A proline in a loop is the landmark of this site, with a helix, a short strand and a second loop making up the surface around it. The target is a DUF4255 domain-containing protein from Fulvivirga, possibly just one domain of it, and the binder is a helical miniprotein of 75 residues. All structures and effects on binding here are a model's informed guesses, and none has been measured.

Target: MYIEREIYSAIEQRITDNSNWLLTNGAKPVADYQWYNKQYEEQENDLPFTRPAVFLEMSDIAWEHHTAFSRKGILRIALHIVQDLYVDGRRESPQNDDFKIQLDYPYLINELFDSWKGAGTCFKRMVLIGTRTDHDNNNLMAHVFTYSAEVVSKKSNNAPS

Starting binder: SELREEAEKLLKEAKKEYKKAGGGVNLKRFEKTARNFQEDLNDPDLSDRGLKNLKEVLESLIKFAKKKIKKAKKQ

Co-folded model of the target and the binder:
């Protein structure tokens, strides 16, 4: 069982399966989903992703014995939700209603994941434990939602004895 | 409707541009996203607001792919 691949794929599937739900709630679907590698933390004009984007960041896992053939641990998952920043959020701007919708967007994404159990996956229910905003690129609006999830890793049936 | 037809055309264009961009984009992930956007367009109850939002994302994807194509030609 490959923890990172399984979690990456499960979150990807959750996002894509709920594209219609986002649209029904007046939001844009997610345009890009990538493994986090500081893609938006530099002030660059040629960004290597389309917005709105979600980046998956995973922490190290401290494994504990669970059974003879498994380990259990707590994983922290950070989802970076990145949008183009509307230039002007002032109350009288023609873009003001769009800005309010943009502020709501990360919380709509959070609705997909807070308290979510990925059926048939290695991780248990994701629980929101923190939020922050990121202001490093002044052309982007970035929210980072951090979740805690219990994971179980099992030895492959094909592994050498 | 007119918005739905425009979104269908944009989806076809995005597919074309991503194939053309090839190694400059993640084509496998895009193809999964495109299938899901097609399912959204097949929903007859999708509102005009939803169609407009989908169009905007499709336009952004097209722009991104075209940018990657141009970058490859300069190298």

The binder's second and third helices meet over that proline, the target's Pro29. Each round makes substitutions in the binder and compares the result with the incumbent, the best design up to that point.

## Round 1

With histidine in place of Arg29, alanine in place of Asp40 and phenylalanine in place of Leu61, predicted affinity turns out lower. His29 hydrogen-bonds to the target's Glu12 but gives up arginine's salt bridge to Asp32. Ala40 loses the hydrogen bonds to the target's Ser19 and Asn20, and Phe61 shifts from Thr50 to Ala31. The starting design stays.

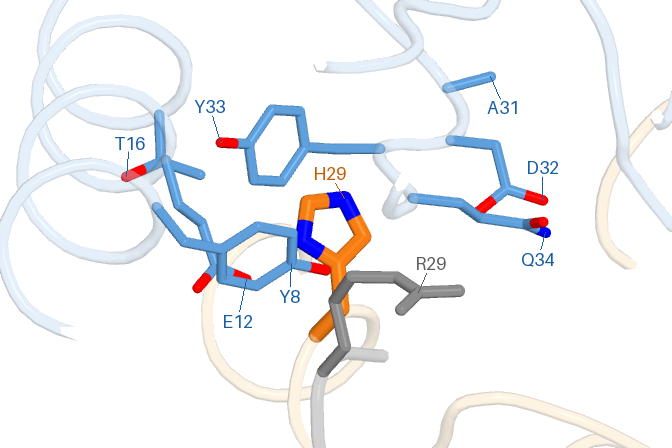
Histidine in place of Arg29 near the target's Glu12, Asp32 and Tyr33, with the old side chain gray, the new one orange and target residues blue. Dashes in these pictures mark polar contacts in a single prediction; a bond that most other predictions lack is treated as absent in the text.

## Round 2

Given leucine in place of Asn36, isoleucine in place of Leu54 and glutamine in place of Lys67, the binder is expected to bind far less tightly. The model cannot place it reliably. Leucine cannot keep Asn36's hydrogen bond to the target's Thr16, nor glutamine the salt bridge to Asp46, and either might matter.

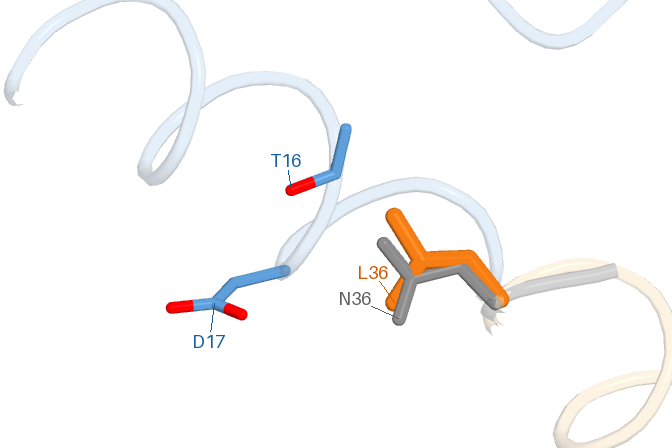
Leucine in place of Asn36, overlaid on the earlier pose, by the target's Thr16 and Asp17.

## Round 3

Isoleucine in place of Leu46 and aspartate in place of Leu61 make predicted binding much worse, with no dependable docking. The leucines had rested against the target's Leu23 and Thr50 respectively. Burying a charge beside Thr50 is one plausible cost.

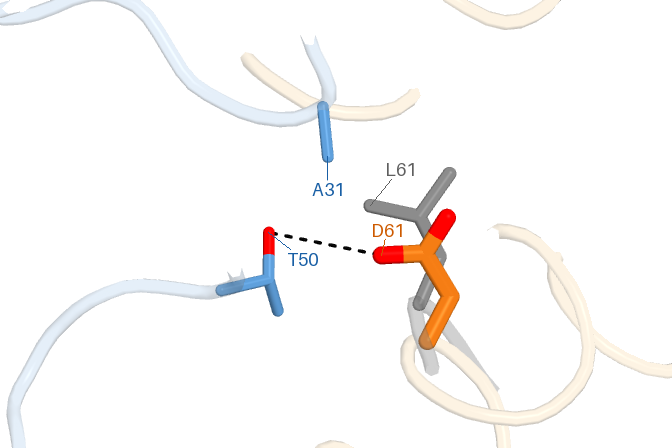
Aspartate in place of Leu61, with the target's Ala31 and Thr50.

## Round 4

The computed outcome of glutamate in place of Arg49, alanine in place of Glu56 and arginine in place of Lys67 is a large loss of binding. The complex is too uncertain to read, but alanine necessarily forfeits Glu56's salt bridge to the target's Lys28, and glutamate reverses the charge beside Gly26.

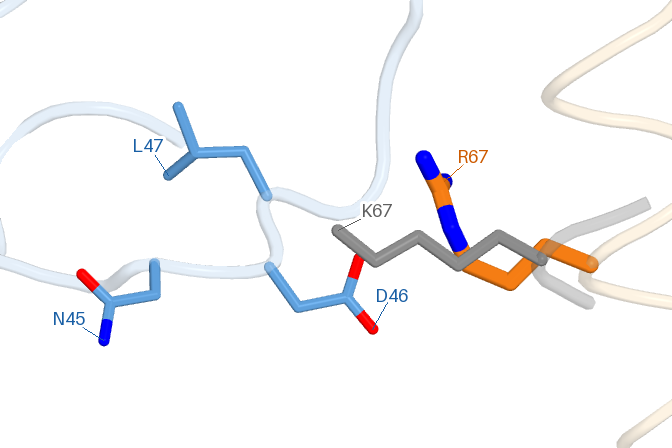
Arginine in place of Lys67, by the target's Asn45, Asp46 and Leu47.

## Round 5

When you put valine in place of Thr33 and asparagine in place of Asp43, predicted affinity rises sharply. Asn43 keeps the hydrogen bond to the target's Asn20 and nestles against it, while Val33 grazes Ala31. The binder's Lys32 trades a hydrogen bond to Gln13 for a salt bridge to Glu12, and its Lys68 pairs with Asp46. Shedding polarity and charge may improve the fit, though neither substitution is tested alone. This becomes the incumbent.

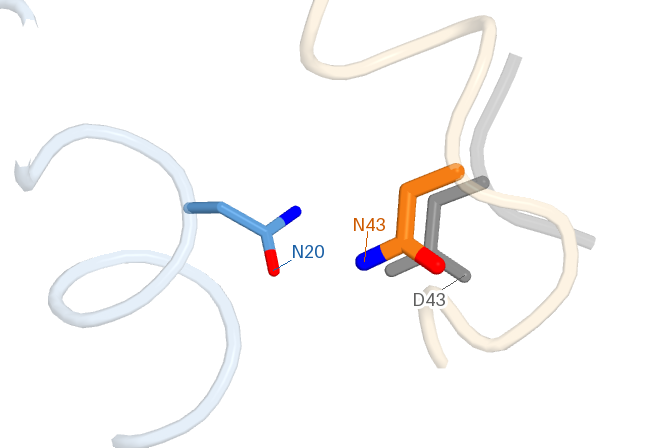
Asparagine in place of Asp43, beside the target's Asn20.

## Round 6

Modelled affinity with arginine in place of both Lys67 and Lys68 turns out about the same. Arg67 keeps the salt bridge to the target's Asp46 and adds a hydrogen bond to the Leu47 backbone, while Arg68 loses its bridge. The effects may cancel, and the lysines stay.

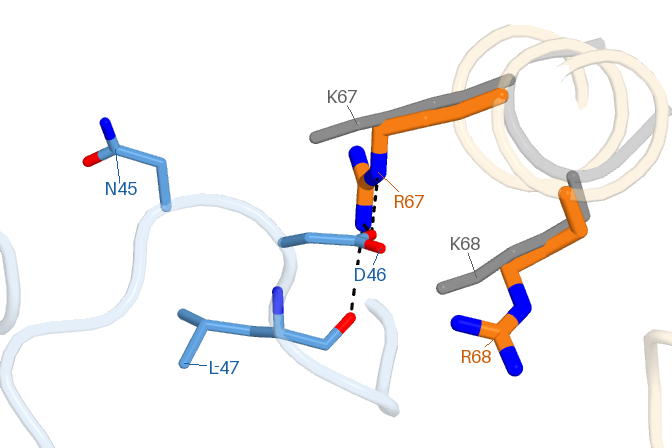
Arginine in place of Lys67 and Lys68, by the target's Asn45, Asp46 and Leu47.

## Round 7

Following glutamine in place of Lys32, threonine in place of Asn43 and methionine in place of Leu46, the binder is predicted to bind less tightly. Met46 still lies against the target's Leu23. The likelier costs are neutral Gln32 losing the salt bridge to Glu12 and shorter Thr43 losing the hydrogen bond to Asn20.

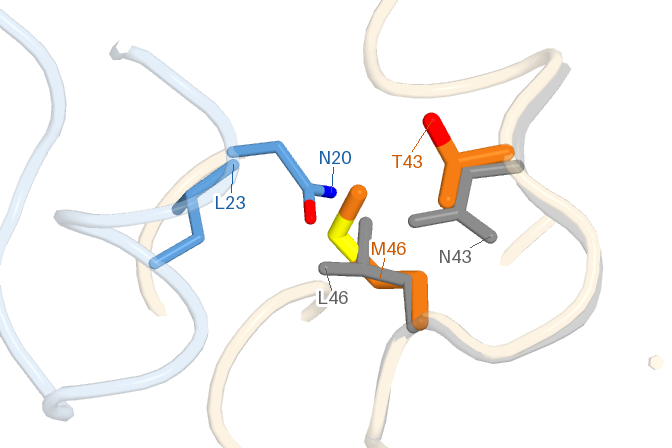
Methionine in place of Leu46 and threonine in place of Asn43, with the target's Asn20 and Leu23.

## Round 8

Valine in place of Arg29 and arginine in place of Leu54 make the binder much worse by prediction, and no trustworthy complex emerges. Valine cannot reproduce Arg29's polar bonds to the target's Asp32 and Tyr33 backbone. Arg54 would bring charge near the nonpolar Leu23 and Pro29.

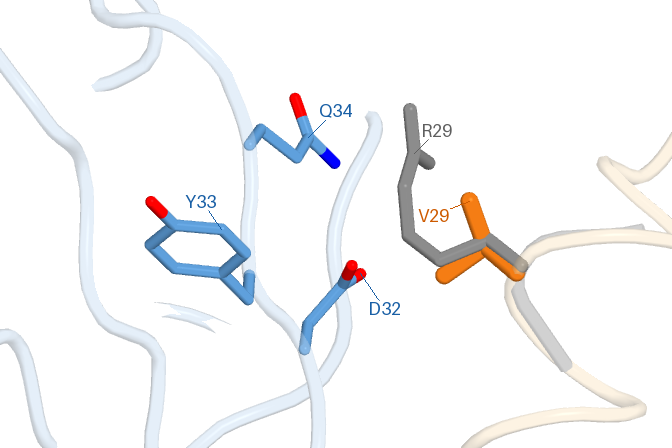
Valine in place of Arg29, overlaid on the earlier pose, by the target's Asp32, Tyr33 and Gln34.

## Round 9

The predicted outcome of arginine in place of Lys32, alanine in place of Gly50 and glutamine in place of Leu61 is a gain in binding. Arg32 keeps the salt bridge to the target's Glu12 and fits more closely, and Ala50's methyl meets Leu23. Gln61 retains contact with Thr50 while hydrogen-bonding to the Ala31 backbone, which leucine's side chain cannot do. Any of these could contribute, and all three enter the incumbent.

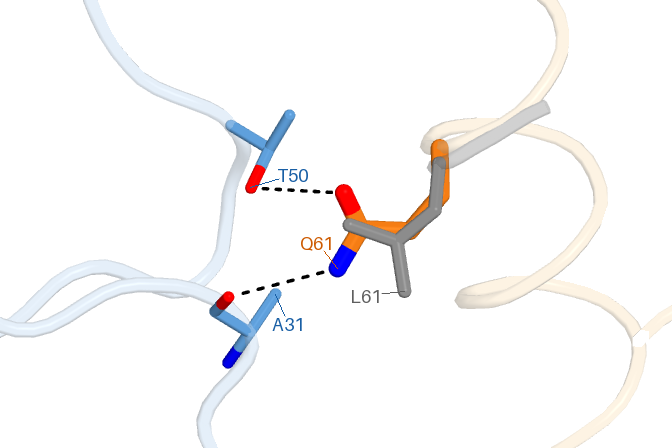
Glutamine in place of Leu61, with the target's Ala31 and Thr50.

## Round 10

When you put arginine in place of Phe37, leucine in place of Val57 and serine in place of Lys71, computed affinity roughly holds. Residues 37 and 57 both still cover the target's Pro29, and Arg37 adds a hydrogen bond to Ser19. Against that, Leu57 leaves Lys28 and Ser71 loses a salt bridge to Asp46. The incumbent stands.

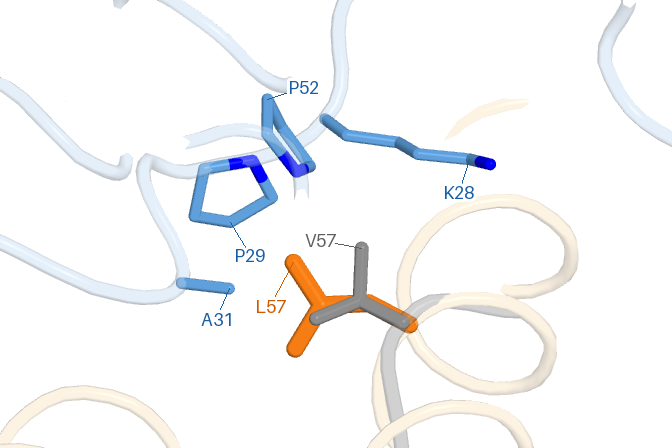
Leucine in place of Val57, among the target's Lys28, Pro29, Ala31 and Pro52.

## Round 11

With arginine in place of Val57 and aspartate in place of Lys67, predicted affinity turns out far lower, and the binder's placement is unresolved. Val57 had fitted against the target's Lys28, Pro29 and Ala31, probably a poor home for a long cation. Asp67 would put negative charge near Asp46.

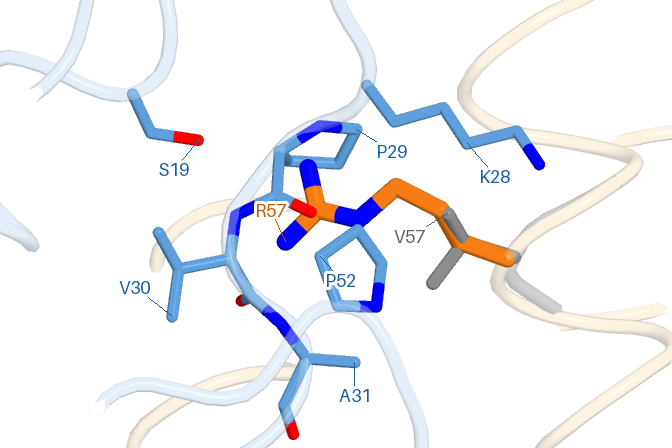
Arginine in place of Val57, overlaid on the earlier pose, by the target's Lys28, Pro29 and Ala31.

## Round 12

Given histidine in place of Arg49, isoleucine in place of Ala50 and arginine in place of Lys68, the binder is expected to bind much more weakly. No reliable arrangement is found. Arg49 had only skimmed the target, and Arg68 was tolerated in round 6, so bulky Ile50 crowding the target's Leu23 is a reasonable but unproven suspect.

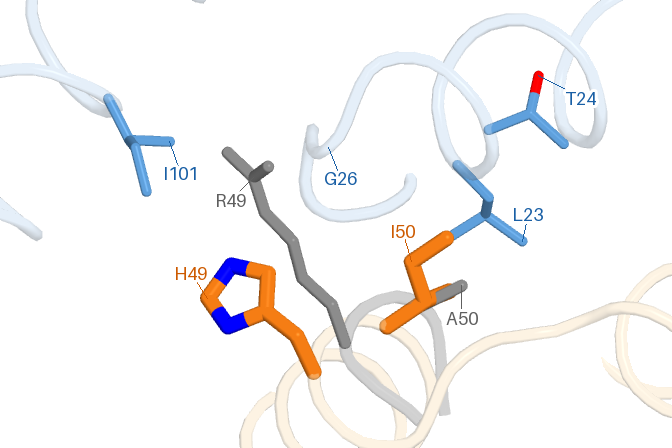
Histidine in place of Arg49 and isoleucine in place of Ala50, near the target's Leu23, Gly26 and Ile101.

## Round 13

Serine in place of Tyr18 and isoleucine in place of Leu54 make modelled binding worse. Ile54 actually sits closer to the target's Leu23, and Ser18 loses only a faint touch on Thr50. The binder's Asp40 loosens from Ser19 and Asn20, but the contacts offer no clear explanation.

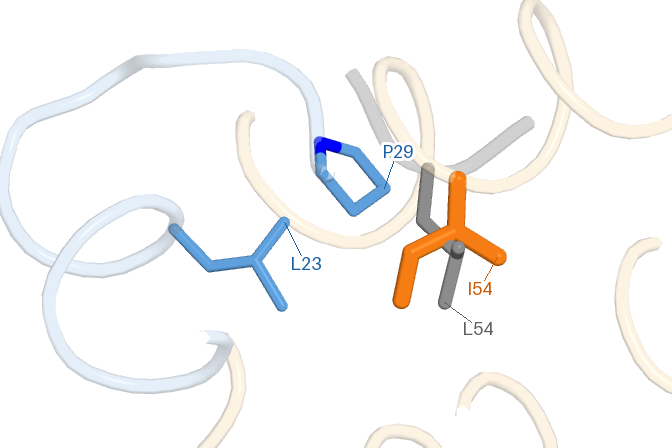
Isoleucine in place of Leu54, with the target's Leu23 and Pro29.

## Round 14

The expected outcome of lysine in place of Arg29 and isoleucine in place of Leu46 is a large loss of binding. Lys29 reaches the target's Tyr33 backbone but loses Asp32 and Gln34. Ile46 drifts off the target, and the binder's Asp40 loosens again. Ile46 also featured in round 3, so these seemingly conservative swaps both deserve suspicion.

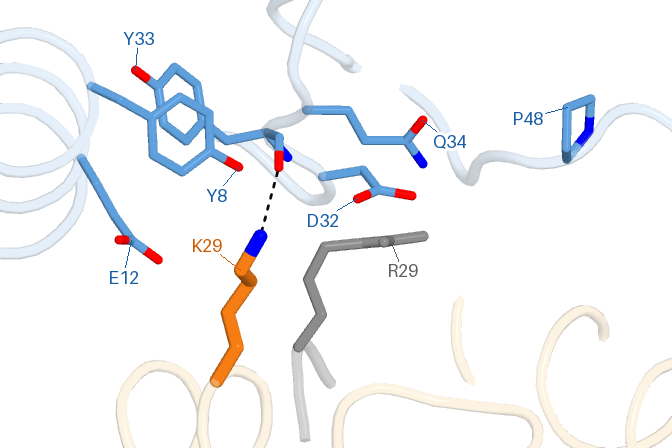
Lysine in place of Arg29, near the target's Asp32, Tyr33 and Gln34.

## Round 15

When you put lysine in place of both Arg49 and Phe64, predicted affinity falls. Lys49 remains peripheral. Lys64 abandons the target's Pro48 and Phe49 and takes over the Asp32 salt bridge from the binder's Arg29, apparently trading nonpolar contact for no net gain in charge pairing.

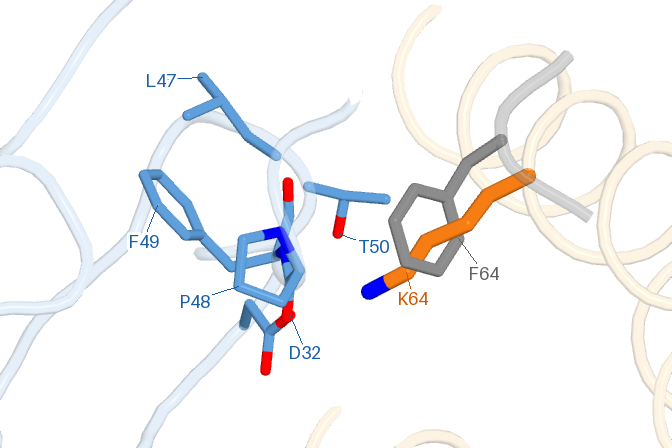
Lysine in place of Phe64, with the target's Asp32, Pro48, Phe49 and Thr50.

## Round 16

Computed affinity with tyrosine in place of Val33 and glutamine in place of Asn36 turns out essentially unchanged. Tyr33 leans on the target's Thr16 instead of Ala31, and Gln36 hydrogen-bonds to the Thr16 backbone instead of Ser19. This patch seems to accept alternatives, and the incumbent stays.

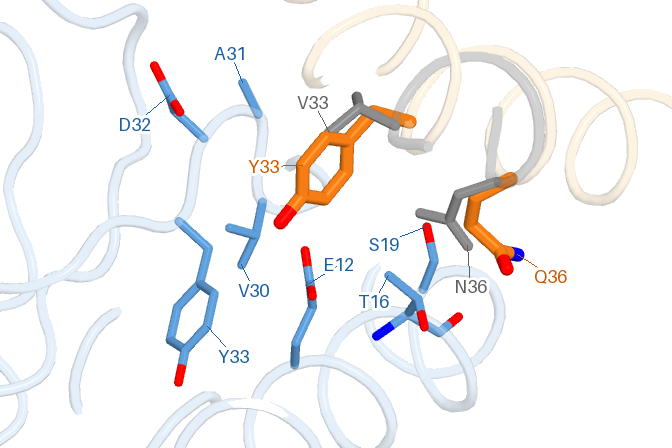
Tyrosine in place of Val33 and glutamine in place of Asn36, near the target's Thr16, Ser19 and Ala31.

## Round 17

Following asparagine in place of Gln61 and glycine in place of Phe64, the binder is predicted to bind far less tightly. Shorter Asn61 hydrogen-bonds to the target's Thr50 and misses the Ala31 backbone. Gly64 leaves Pro48 and Phe49 uncovered and may also destabilize its own helix.

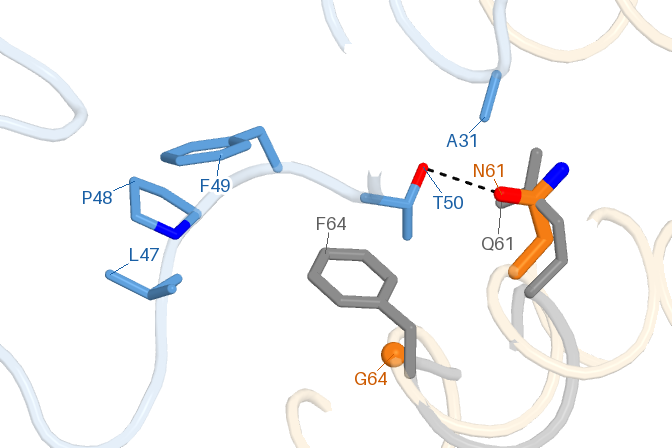
Asparagine in place of Gln61 and glycine in place of Phe64, with the target's Ala31, Pro48, Phe49 and Thr50.

## Round 18

Alanine in place of Gly24 and valine in place of Asp40 make predicted binding better. Ala24 has no lasting contact with the target. Val40 rests against the target's Asn20, giving up the hydrogen bonds there and at Ser19, and the binder's Arg29 loses its bridge to Asp32. The contacts do not explain the gain, though valine may spare the cost of burying a charge while filling more space than round 1's alanine. Both substitutions are kept.

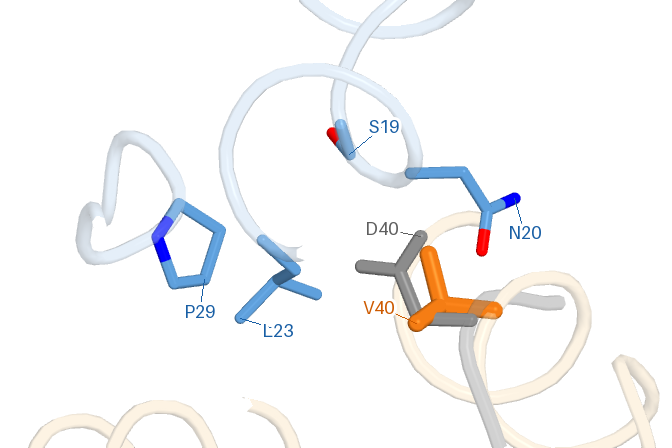
Valine in place of Asp40, near the target's Ser19, Asn20 and Leu23.

## What the target wants

The overall best is the round 18 design, which adds Ala24, Arg32, Val33, Val40, Asn43, Ala50 and Gln61 to the starting scaffold. It docks confidently and is predicted to bind far better than the start.

Final binder: SELREEAEKLLKEAKKEYKKAGGAVNLKRFERVARNFQEVLNNPDLSDRALKNLKEVLESQIKFAKKKIKKAKKQ

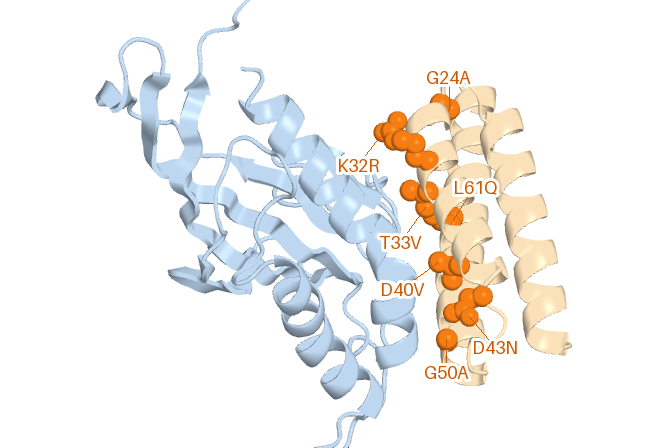
The final complex, target pale blue and binder pale orange, with side chains that differ from the start as orange spheres.

Substitutions always came in groups, so each preference is an inference. The predictions favor nonpolar cover for the target's loops: the binder's Phe37 and Val57 over Pro29, its Phe64 over Pro48 and Phe49, and a small alanine at 50 against Leu23. They favor neutral side chains facing the target's Asn20, namely Val40 and Asn43, an amide at 36 by Thr16 and Ser19, and glutamine at 61 to reach the Ala31 backbone.

Around the rim, they favor complementary charges: the binder's Arg32 for the target's Glu12, Glu56 for Lys28, and lysines at 68 and 71 for Asp46. Arg29 is worth keeping, since every variant replacing it fares worse, although its salt bridge is absent from the final model. The predictions argue against arginine at 54 or 57, aspartate at 61 or 67, isoleucine at 46, 50 or 54, and removing the ring at 64.